# Editing a minibinder against a TetR-family domain

The target was a Hyphomicrobiales protein annotated as containing a tetracycline repressor (TetR) C-terminal domain, and the sequence used may be just one domain of it. Its site was largely helical, with hydrophobic side chains flanked by charged ones and an adjoining loop.

Target sequence: MSEKALLLEARLATLEYMLQRLYMITYASNKTPEETIRAAHSAILEKRRTERWPTKDPAQAALASGAFEDSFAEFLSGLELMLEDQGLLKK

Starting binder, 64 residues: MSEEEREKKESLLEYILELAKALFKIIDKLYKSGNITKERAKELAKEALTETREAVKSVIEQFS

Structure prediction before any mutation:
């Protein structure tokens, strides 16, 4: 992986972390119950699985949708670890 | 730049812009609901803008 590609991945990870942090702040501020958080995350994954990727090529759309779903799962997993660390979710 | 590289660049820029829109939307909502101060909202918005700008720059450099 080139230095430029590594830097780009770090920049994307930073934006994703900032978004995770804002979700954590929102859940904490609203005192959102654990079961509500888990239900919301499951609904996000299910909705994402059924959304079409913006492309006209069916093969590319299927590939992008699969990769996109995996990225959201990783994002939510990172958020859930953060929430566990803050006591908003039980281990 | 090949057609595949152009499409990848455009997809990355769109993703970055969608992340940025989500960040500002949540910051605005937290401020308007009274959950963060105006000063904290300004700090978070500045951080989001800076990181968005750097991510866009990084995409441009990757595909230049």
């Amino acid at each position: 992986m080139s230095e430029k590609a590594l830097l780009l991945e770090a920049r994307l990870a930073t934006l994703e972390y900032m978004l995770q942090r804002l979700y954590m702040i929102t859940y904490a501020s609203n005192k959102t119950p654990e079961e509500t958080i888990r239900a919301a995350h499951s609904a996000i994954l299910e909705k994402r699985r059924t959304e079409r990727w913006p492309t006209k090529d069916p093969a590319q759309a299927a590939l992008a949708s699969g990769a996109f779903e995996d990225s959201f799962a990783e994002f939510l997993s990172g958020l859930e670890l953060m929430l566990e660390d803050q006591g908003l979710l039980k281990k | 730049m090949s057609e595949e590289e152009r499409e990848k660049k455009e997809s990355l820029l769109e993703y970055i812009l969608e992340l940025a829109k989500a960040l500002f939307k949540i910051i605005d909502k937290l401020y308007k609901s009274g959950n963060i101060t105006k000063e904290r909202a300004k700090e978070l918005a500045k951080e989001a803008l800076t990181e968005t700008r750097e991510a866009v720059k990084s995409v441009i450099e990757q595909f230049s």

The binder initially laid its first helix against the target's Leu12, Leu15, Leu19 and Leu22, and its second against Leu8, Arg11 and Met18. All structures, and all judgments of whether binding rose, fell or held, were computed rather than measured. Each trial was built on and compared with the best design so far, and its edits were carried forward only if they improved on it.

## Trial 1

The variant with lysine in place of both Asn35 and Gln62 was predicted to keep its affinity. Binder Lys35 still touched target Ser29. Binder Lys62 stayed against target Ala5 and Leu8 but lost glutamine's contact with Lys4 and its hydrogen bond to the Ala5 backbone, which therefore seemed dispensable.

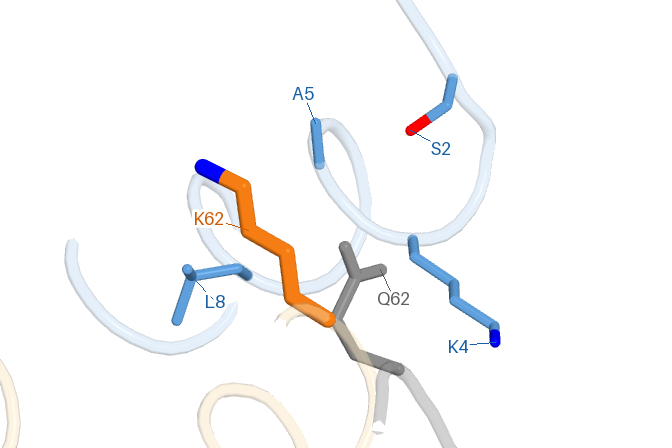
Lysine in place of Gln62 near target Lys4, Ala5 and Leu8, with the old side chain gray, the new one orange and target residues blue. Here and below, any dashes link polar atoms that lie close in one sampled model; the text goes by what most predictions agree on, which may be fewer bonds.

## Trial 2

Phenylalanine in place of Ala48, with glutamate in place of Gln62, had a strongly detrimental predicted effect on affinity. Binder Phe48 pressed on target Met18, which alanine had only grazed, and Glu62 kept the hydrogen bond to target Ala5. Binder Ser58 lost its bond to the target's Leu8 backbone, so the bulky ring may have displaced the second helix.

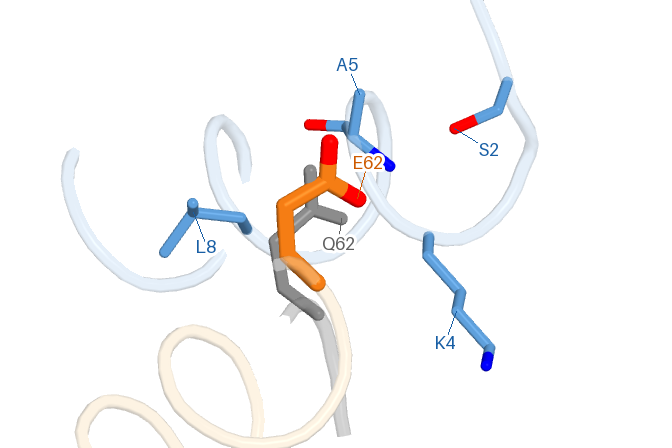
Glutamate in place of Gln62, beside target Lys4, Ala5 and Leu8.

## Trial 3

Tryptophan in place of Leu23 and glycine in place of Ala55 were predicted to leave the binder much less able to bind. No reliable complex emerged. Binder Leu23 had nestled among target Met18, Leu19 and Leu22, where tryptophan may be too large, while glycine could have destabilized the second helix.

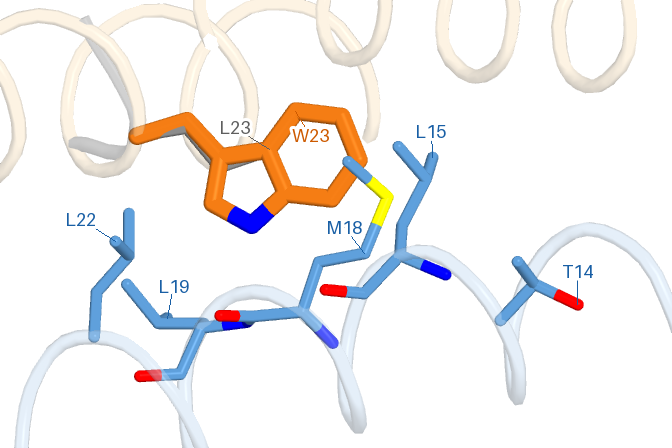
Tryptophan in place of Leu23, laid onto the earlier pose near target Met18, Leu19 and Leu22.

## Trial 4

With alanine in place of Ile26 and tryptophan in place of Glu51, computed affinity was far lower. Binder Ala26 still reached target Leu22, but no longer Tyr23. Binder Trp51 lay against target Arg11, Thr14 and Leu15, but could not form glutamate's salt bridge to Arg11. Both helices lost contacts elsewhere, suggesting a disturbed fit.

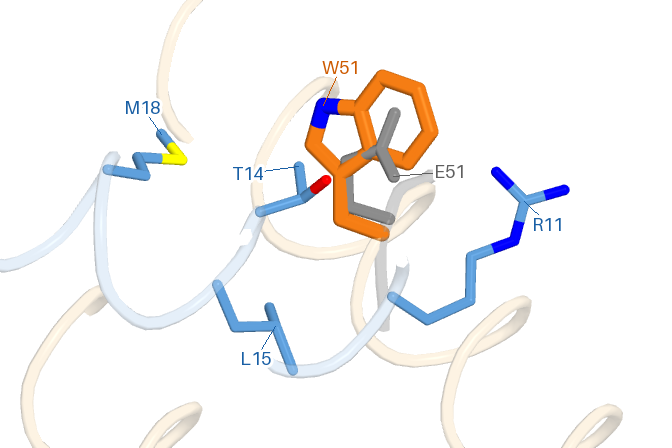
Tryptophan in place of Glu51, among target Arg11, Thr14, Leu15 and Met18.

## Trial 5

The variant with tryptophan in place of Glu47, tyrosine in place of Glu51 and leucine in place of Thr52 lost much of its predicted affinity. Its placement was uncertain. The binder's glutamates had paired with target Arg21 and Arg11, and Thr52 had brushed Leu15. Lost charge pairing and added bulk were both plausible causes.

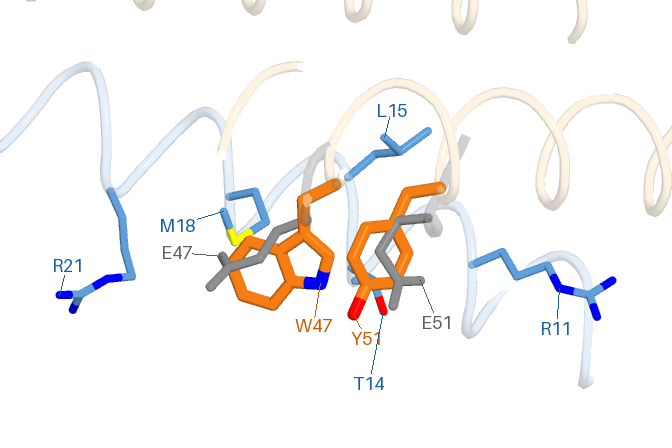
Tyrosine in place of Glu51 and tryptophan in place of Glu47, near target Arg11, Met18 and Arg21.

## Trial 6

The modelled effect of glutamine in place of Leu44 and methionine in place of Ser58 was highly detrimental. Binder Gln44 traded hydrophobic contact with target Leu22 for a hydrogen bond to Arg21. Met58 spread across target Leu7, Leu8 and Arg11 but gave up serine's hydrogen bond. The binder's Ile16 and Leu23 also lost packing, perhaps because the helices shifted.

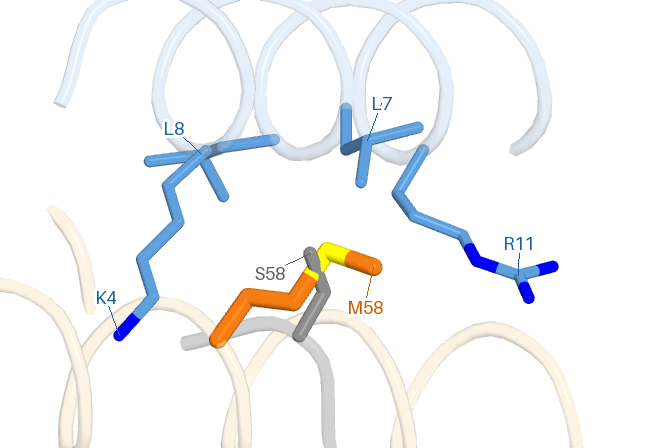
Methionine in place of Ser58, beside target Leu7, Leu8 and Arg11.

## Trial 7

Lysine in place of Glu54 and leucine in place of Gln62 were expected to leave the binder about as able to bind. Leu62 rested on target Lys4 and Ala5. Binder Lys54 brought a like charge near target Arg11, whose salt bridges to binder positions 51 and 54 both disappeared. Those bridges apparently mattered little, unless the leucine compensated.

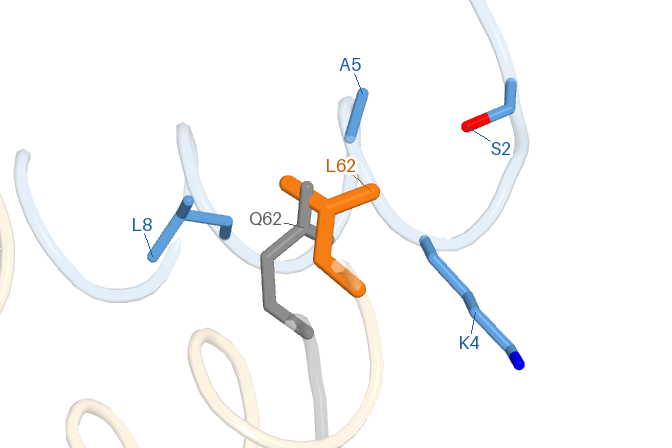
Leucine in place of Gln62, near target Lys4, Ala5 and Leu8.

## Trial 8

With tryptophan in place of Ala48 and glutamine in place of Glu51, predicted affinity fell sharply. No dependable pose was found. Glutamine removed the charge facing target Arg11, and, as in trial 2, a large ring at binder position 48 may have crowded target Met18.

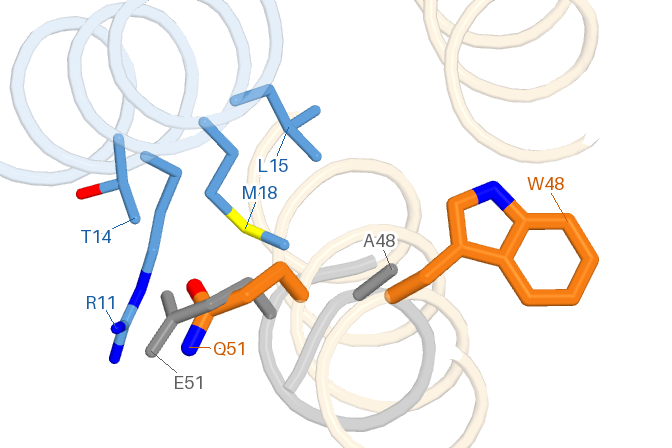
Glutamine in place of Glu51 and tryptophan in place of Ala48, near target Arg11, Leu15 and Met18.

## Trial 9

The variant with arginine in place of Leu19 and glutamine in place of Glu54 suffered a large predicted loss of affinity. It had no convincing placement. Binder Leu19 had lain against target Leu15, where burying a charge would be costly. Since binder position 54 had tolerated lysine, the arginine was the likelier cause.

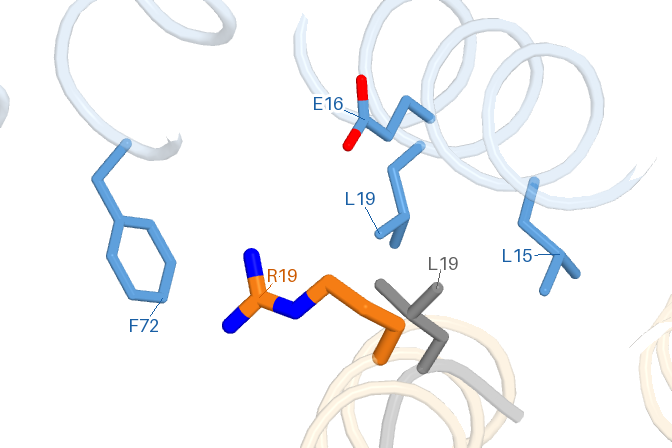
Arginine in place of Leu19, near target Leu15, Glu16, Leu19 and Phe72.

## Trial 10

Aspartate in place of Leu23, with lysine in place of Glu51, was computed to be very detrimental to affinity. The complex could not be modelled confidently. Aspartate would bring a charge against the target's hydrophobic Met18, Leu19 and Leu22, while lysine would face the like-charged target Arg11.

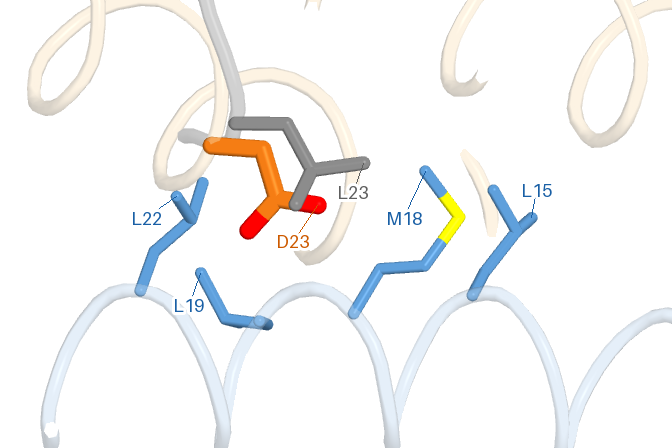
Aspartate in place of Leu23, laid onto the earlier pose near target Met18, Leu19 and Leu22.

## Trial 11

Arginine in place of Glu14 and glutamine in place of Ala22 were predicted to leave the binder better able to bind. Binder Glu14 had made no lasting contact. Arg14 formed a salt bridge with the target's Glu51, hydrogen-bonded to its Arg52 backbone and lay against its Trp53 and Phe68. Arginine's long, positively tipped side chain suits such an acidic and aromatic patch.

Binder Gln22 touched target Leu19, as alanine had, and binder Tyr15 gained contact with target Ser71. The arginine offered the clearer explanation, though it was not tested alone. Both edits entered the best design so far.

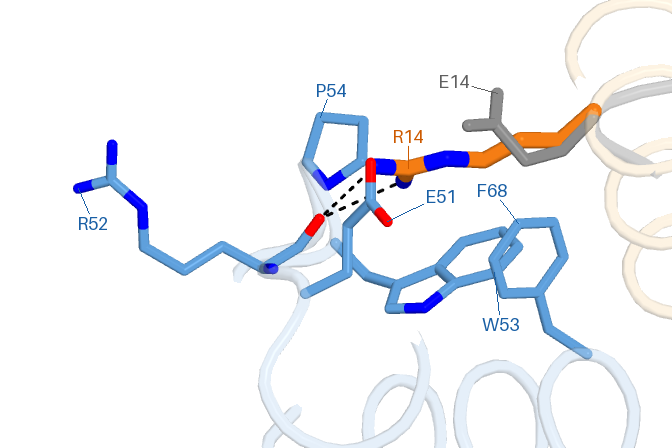
Arginine in place of Glu14 near target Glu51, Arg52, Trp53 and Phe68, with the old binder laid onto the new pose.

## Trial 12

With glutamine in place of Arg6, tryptophan in place of Glu61 and leucine in place of Gln62, modelled affinity was about the same. Binder position 6 lost a marginal contact with target Gln60. Trp61 added packing on target Lys4 and Leu7, while Leu62 gained Lys4 but gave up Leu8 and the Ala5 hydrogen bond. These peripheral exchanges seemed to matter little.

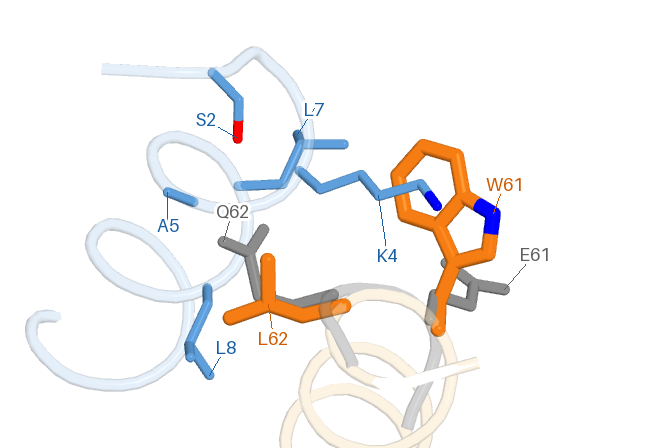
Leucine in place of Gln62 and tryptophan in place of Glu61, near target Lys4, Ala5, Leu7 and Leu8.

## Trial 13

The variant with valine in place of Ser11 and leucine in place of Gln62 gained predicted affinity. Serine had only skimmed target Trp53, Ala64, Ala67 and Phe68, whereas valine settled against this nonpolar patch. Binder Leu62 again rested on target Lys4 and Ala5. Because that leucine had appeared in earlier neutral trials, valine was the likelier contributor. Both edits were carried forward.

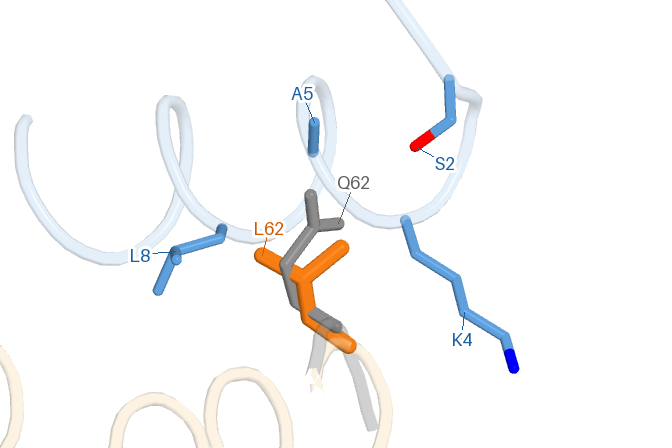
Leucine in place of Gln62, beside target Lys4, Ala5 and Leu8.

## Trial 14

Phenylalanine in place of Arg14, methionine in place of Tyr15 and asparagine in place of Glu51 had a severely detrimental predicted effect. Binder positions 14 and 15 both lost steady contact, giving up arginine's hold on the target loop, tyrosine's hydrogen bond to target Glu16, and its packing on Leu12, Phe68 and Phe72. Binder Asn51 touched target Leu15 but no longer paired with Arg11. Hydrophobic character alone apparently could not replace these specific interactions.

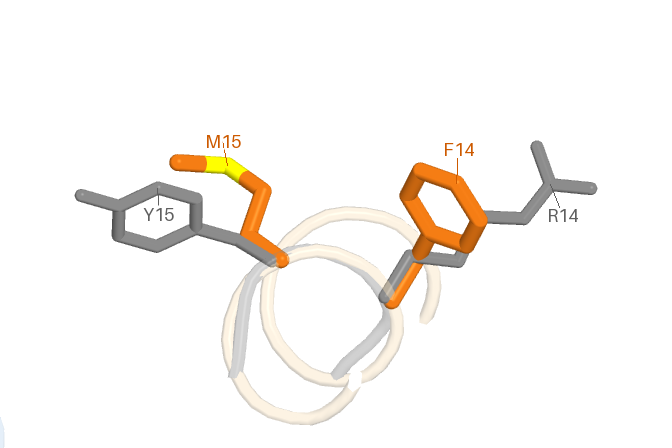
Methionine in place of Tyr15 and phenylalanine in place of Arg14, with the old binder laid onto the new pose and no target residue close enough to draw.

## Trial 15

Leucine in place of Glu7, alanine in place of Leu23 and valine in place of Ala48 were expected to make the binder better able to bind. Leu7 packed against target Pro54, Thr55 and Gln60, an area glutamate had scarcely reached. Nearby, binder Glu3 gained a hydrogen bond to target Thr55, and binder Glu10 met Trp53 and Pro54.

Binder Ala23 withdrew from target Met18 while Val48 moved against it, perhaps a complementary exchange of bulk. No edit could be credited alone, and all three joined the best design so far.

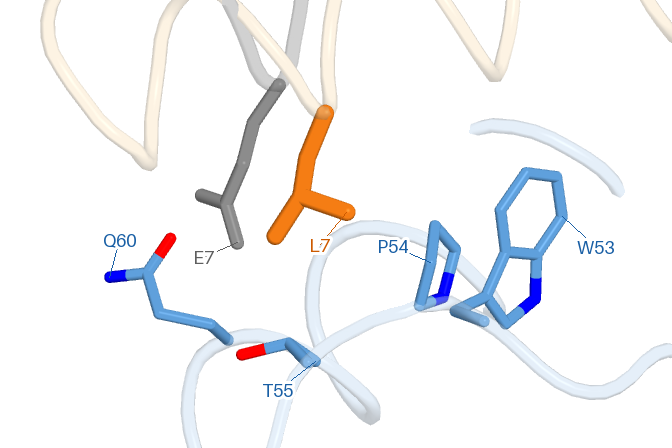
Leucine in place of Glu7, near target Trp53, Pro54, Thr55 and Gln60.

## Trial 16

With isoleucine in place of Glu3, leucine in place of Arg14 and alanine in place of Leu19, computed affinity was much lower. Binder Ile3 lost the hydrogen bond to target Thr55. Leu14 merely brushed target Trp53, without arginine's polar bonds, and Ala19 fell short of target Leu15 and Phe75. Binder Leu7 also lost target Pro54 and Thr55, suggesting a looser hold on the loop.

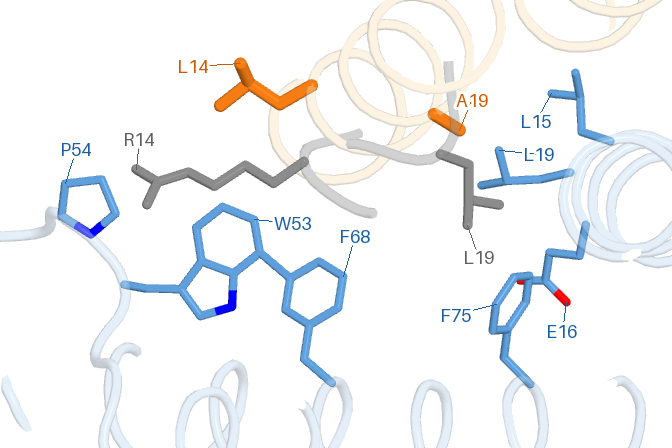
Leucine in place of Arg14 and alanine in place of Leu19, near target Leu15, Trp53, Phe68 and Phe75.

## Trial 17

The variant with valine in place of Ile27 and methionine in place of Leu62 retained its predicted affinity. Binder Val27 still reached target Leu22, and Met62 kept target Ala5 while exchanging Lys4 for Leu8. Both edits preserved nonpolar contact, and neither was kept.

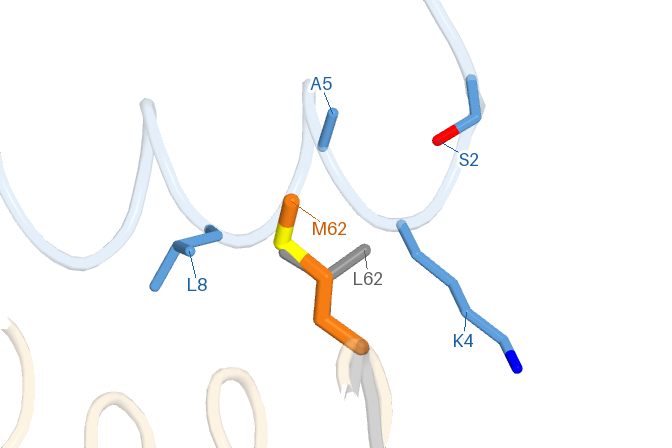
Methionine in place of Leu62, near target Lys4, Ala5 and Leu8.

## Trial 18

No appreciable effect on affinity was expected from leucine in place of Ala23, alanine in place of Ser58 and glutamine in place of Leu62. Binder Leu23 regained target Met18 and Leu19, although binder Leu19 lost packing. Ala58 stayed on target Leu8 without serine's hydrogen bond, while Gln62 restored the bond to target Ala5. Gains and losses may have balanced.

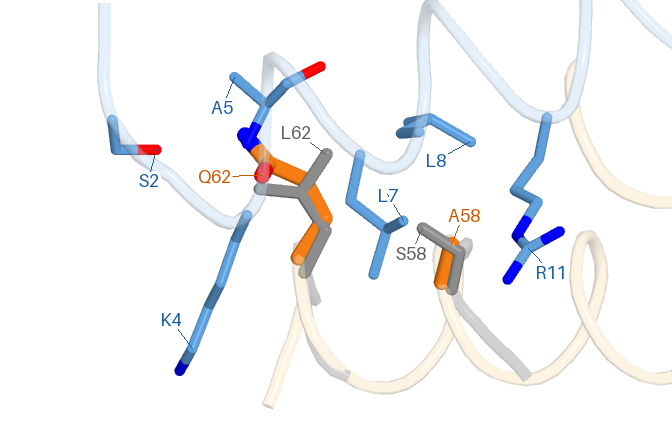
Glutamine in place of Leu62 and alanine in place of Ser58, near target Lys4, Ala5 and Leu8.

## Trial 19

Alanine in place of both Val11 and Ser58 was predicted to leave the binder about as able to bind. Ala11 kept target Trp53 but lost Ala64, Ala67 and Phe68, and Ala58 again touched target Leu8. Valine's fuller packing thus seemed unnecessary by this stage, although the contacts did not explain why.

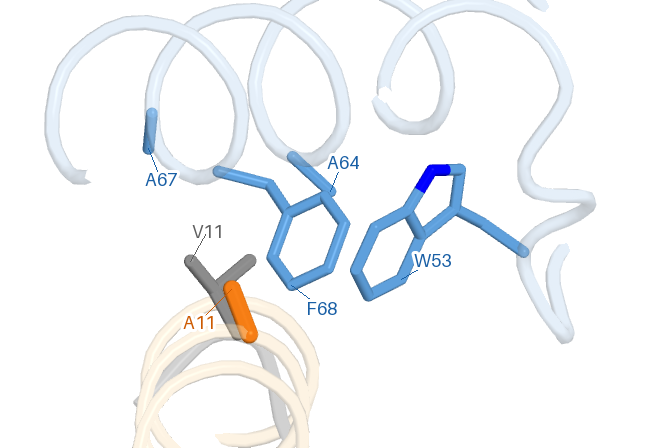
Alanine in place of Val11, near target Trp53, Ala64, Ala67 and Phe68.

## The final design

The overall best came from trial 15, with a confidently modelled interface and far better predicted binding than the start. It carried the new Leu7, Val11, Arg14, Gln22, Ala23, Val48 and Leu62.

Final sequence: MSEEERLKKEVLLRYILELAKQAFKIIDKLYKSGNITKERAKELAKEVLTETREAVKSVIELFS

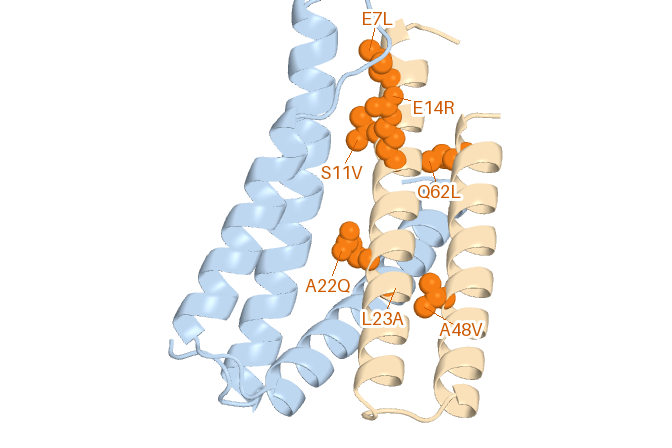
The final complex, with the target pale blue, the binder pale orange and side chains that differ from the start as orange spheres.

## What this target wants from a binder

The predictions favored a first helix that covered the target's hydrophobic surface and extended onto its loop. That meant binder Arg14 against target Glu51 and Trp53, binder Tyr15 between target Glu16 and Phe68, and binder Leu19 on target Leu15 and Phe75. Leucine suited binder position 7, valine or alanine position 11, and aliphatic side chains positions 26 and 27, against target Leu22.

On the second helix, they favored modest side chains: valine at 48 and serine or alanine at 58. Every variant replacing binder Glu51 was predicted to bind far worse, though its salt bridge alone seemed dispensable. Binder position 62 was permissive.

The predictions disfavored large rings at binder positions 23 and 48, charges at 19 and 23, and hydrophobic replacements for Arg14. Because edits always came in groups, these preferences remained inferences about individual positions.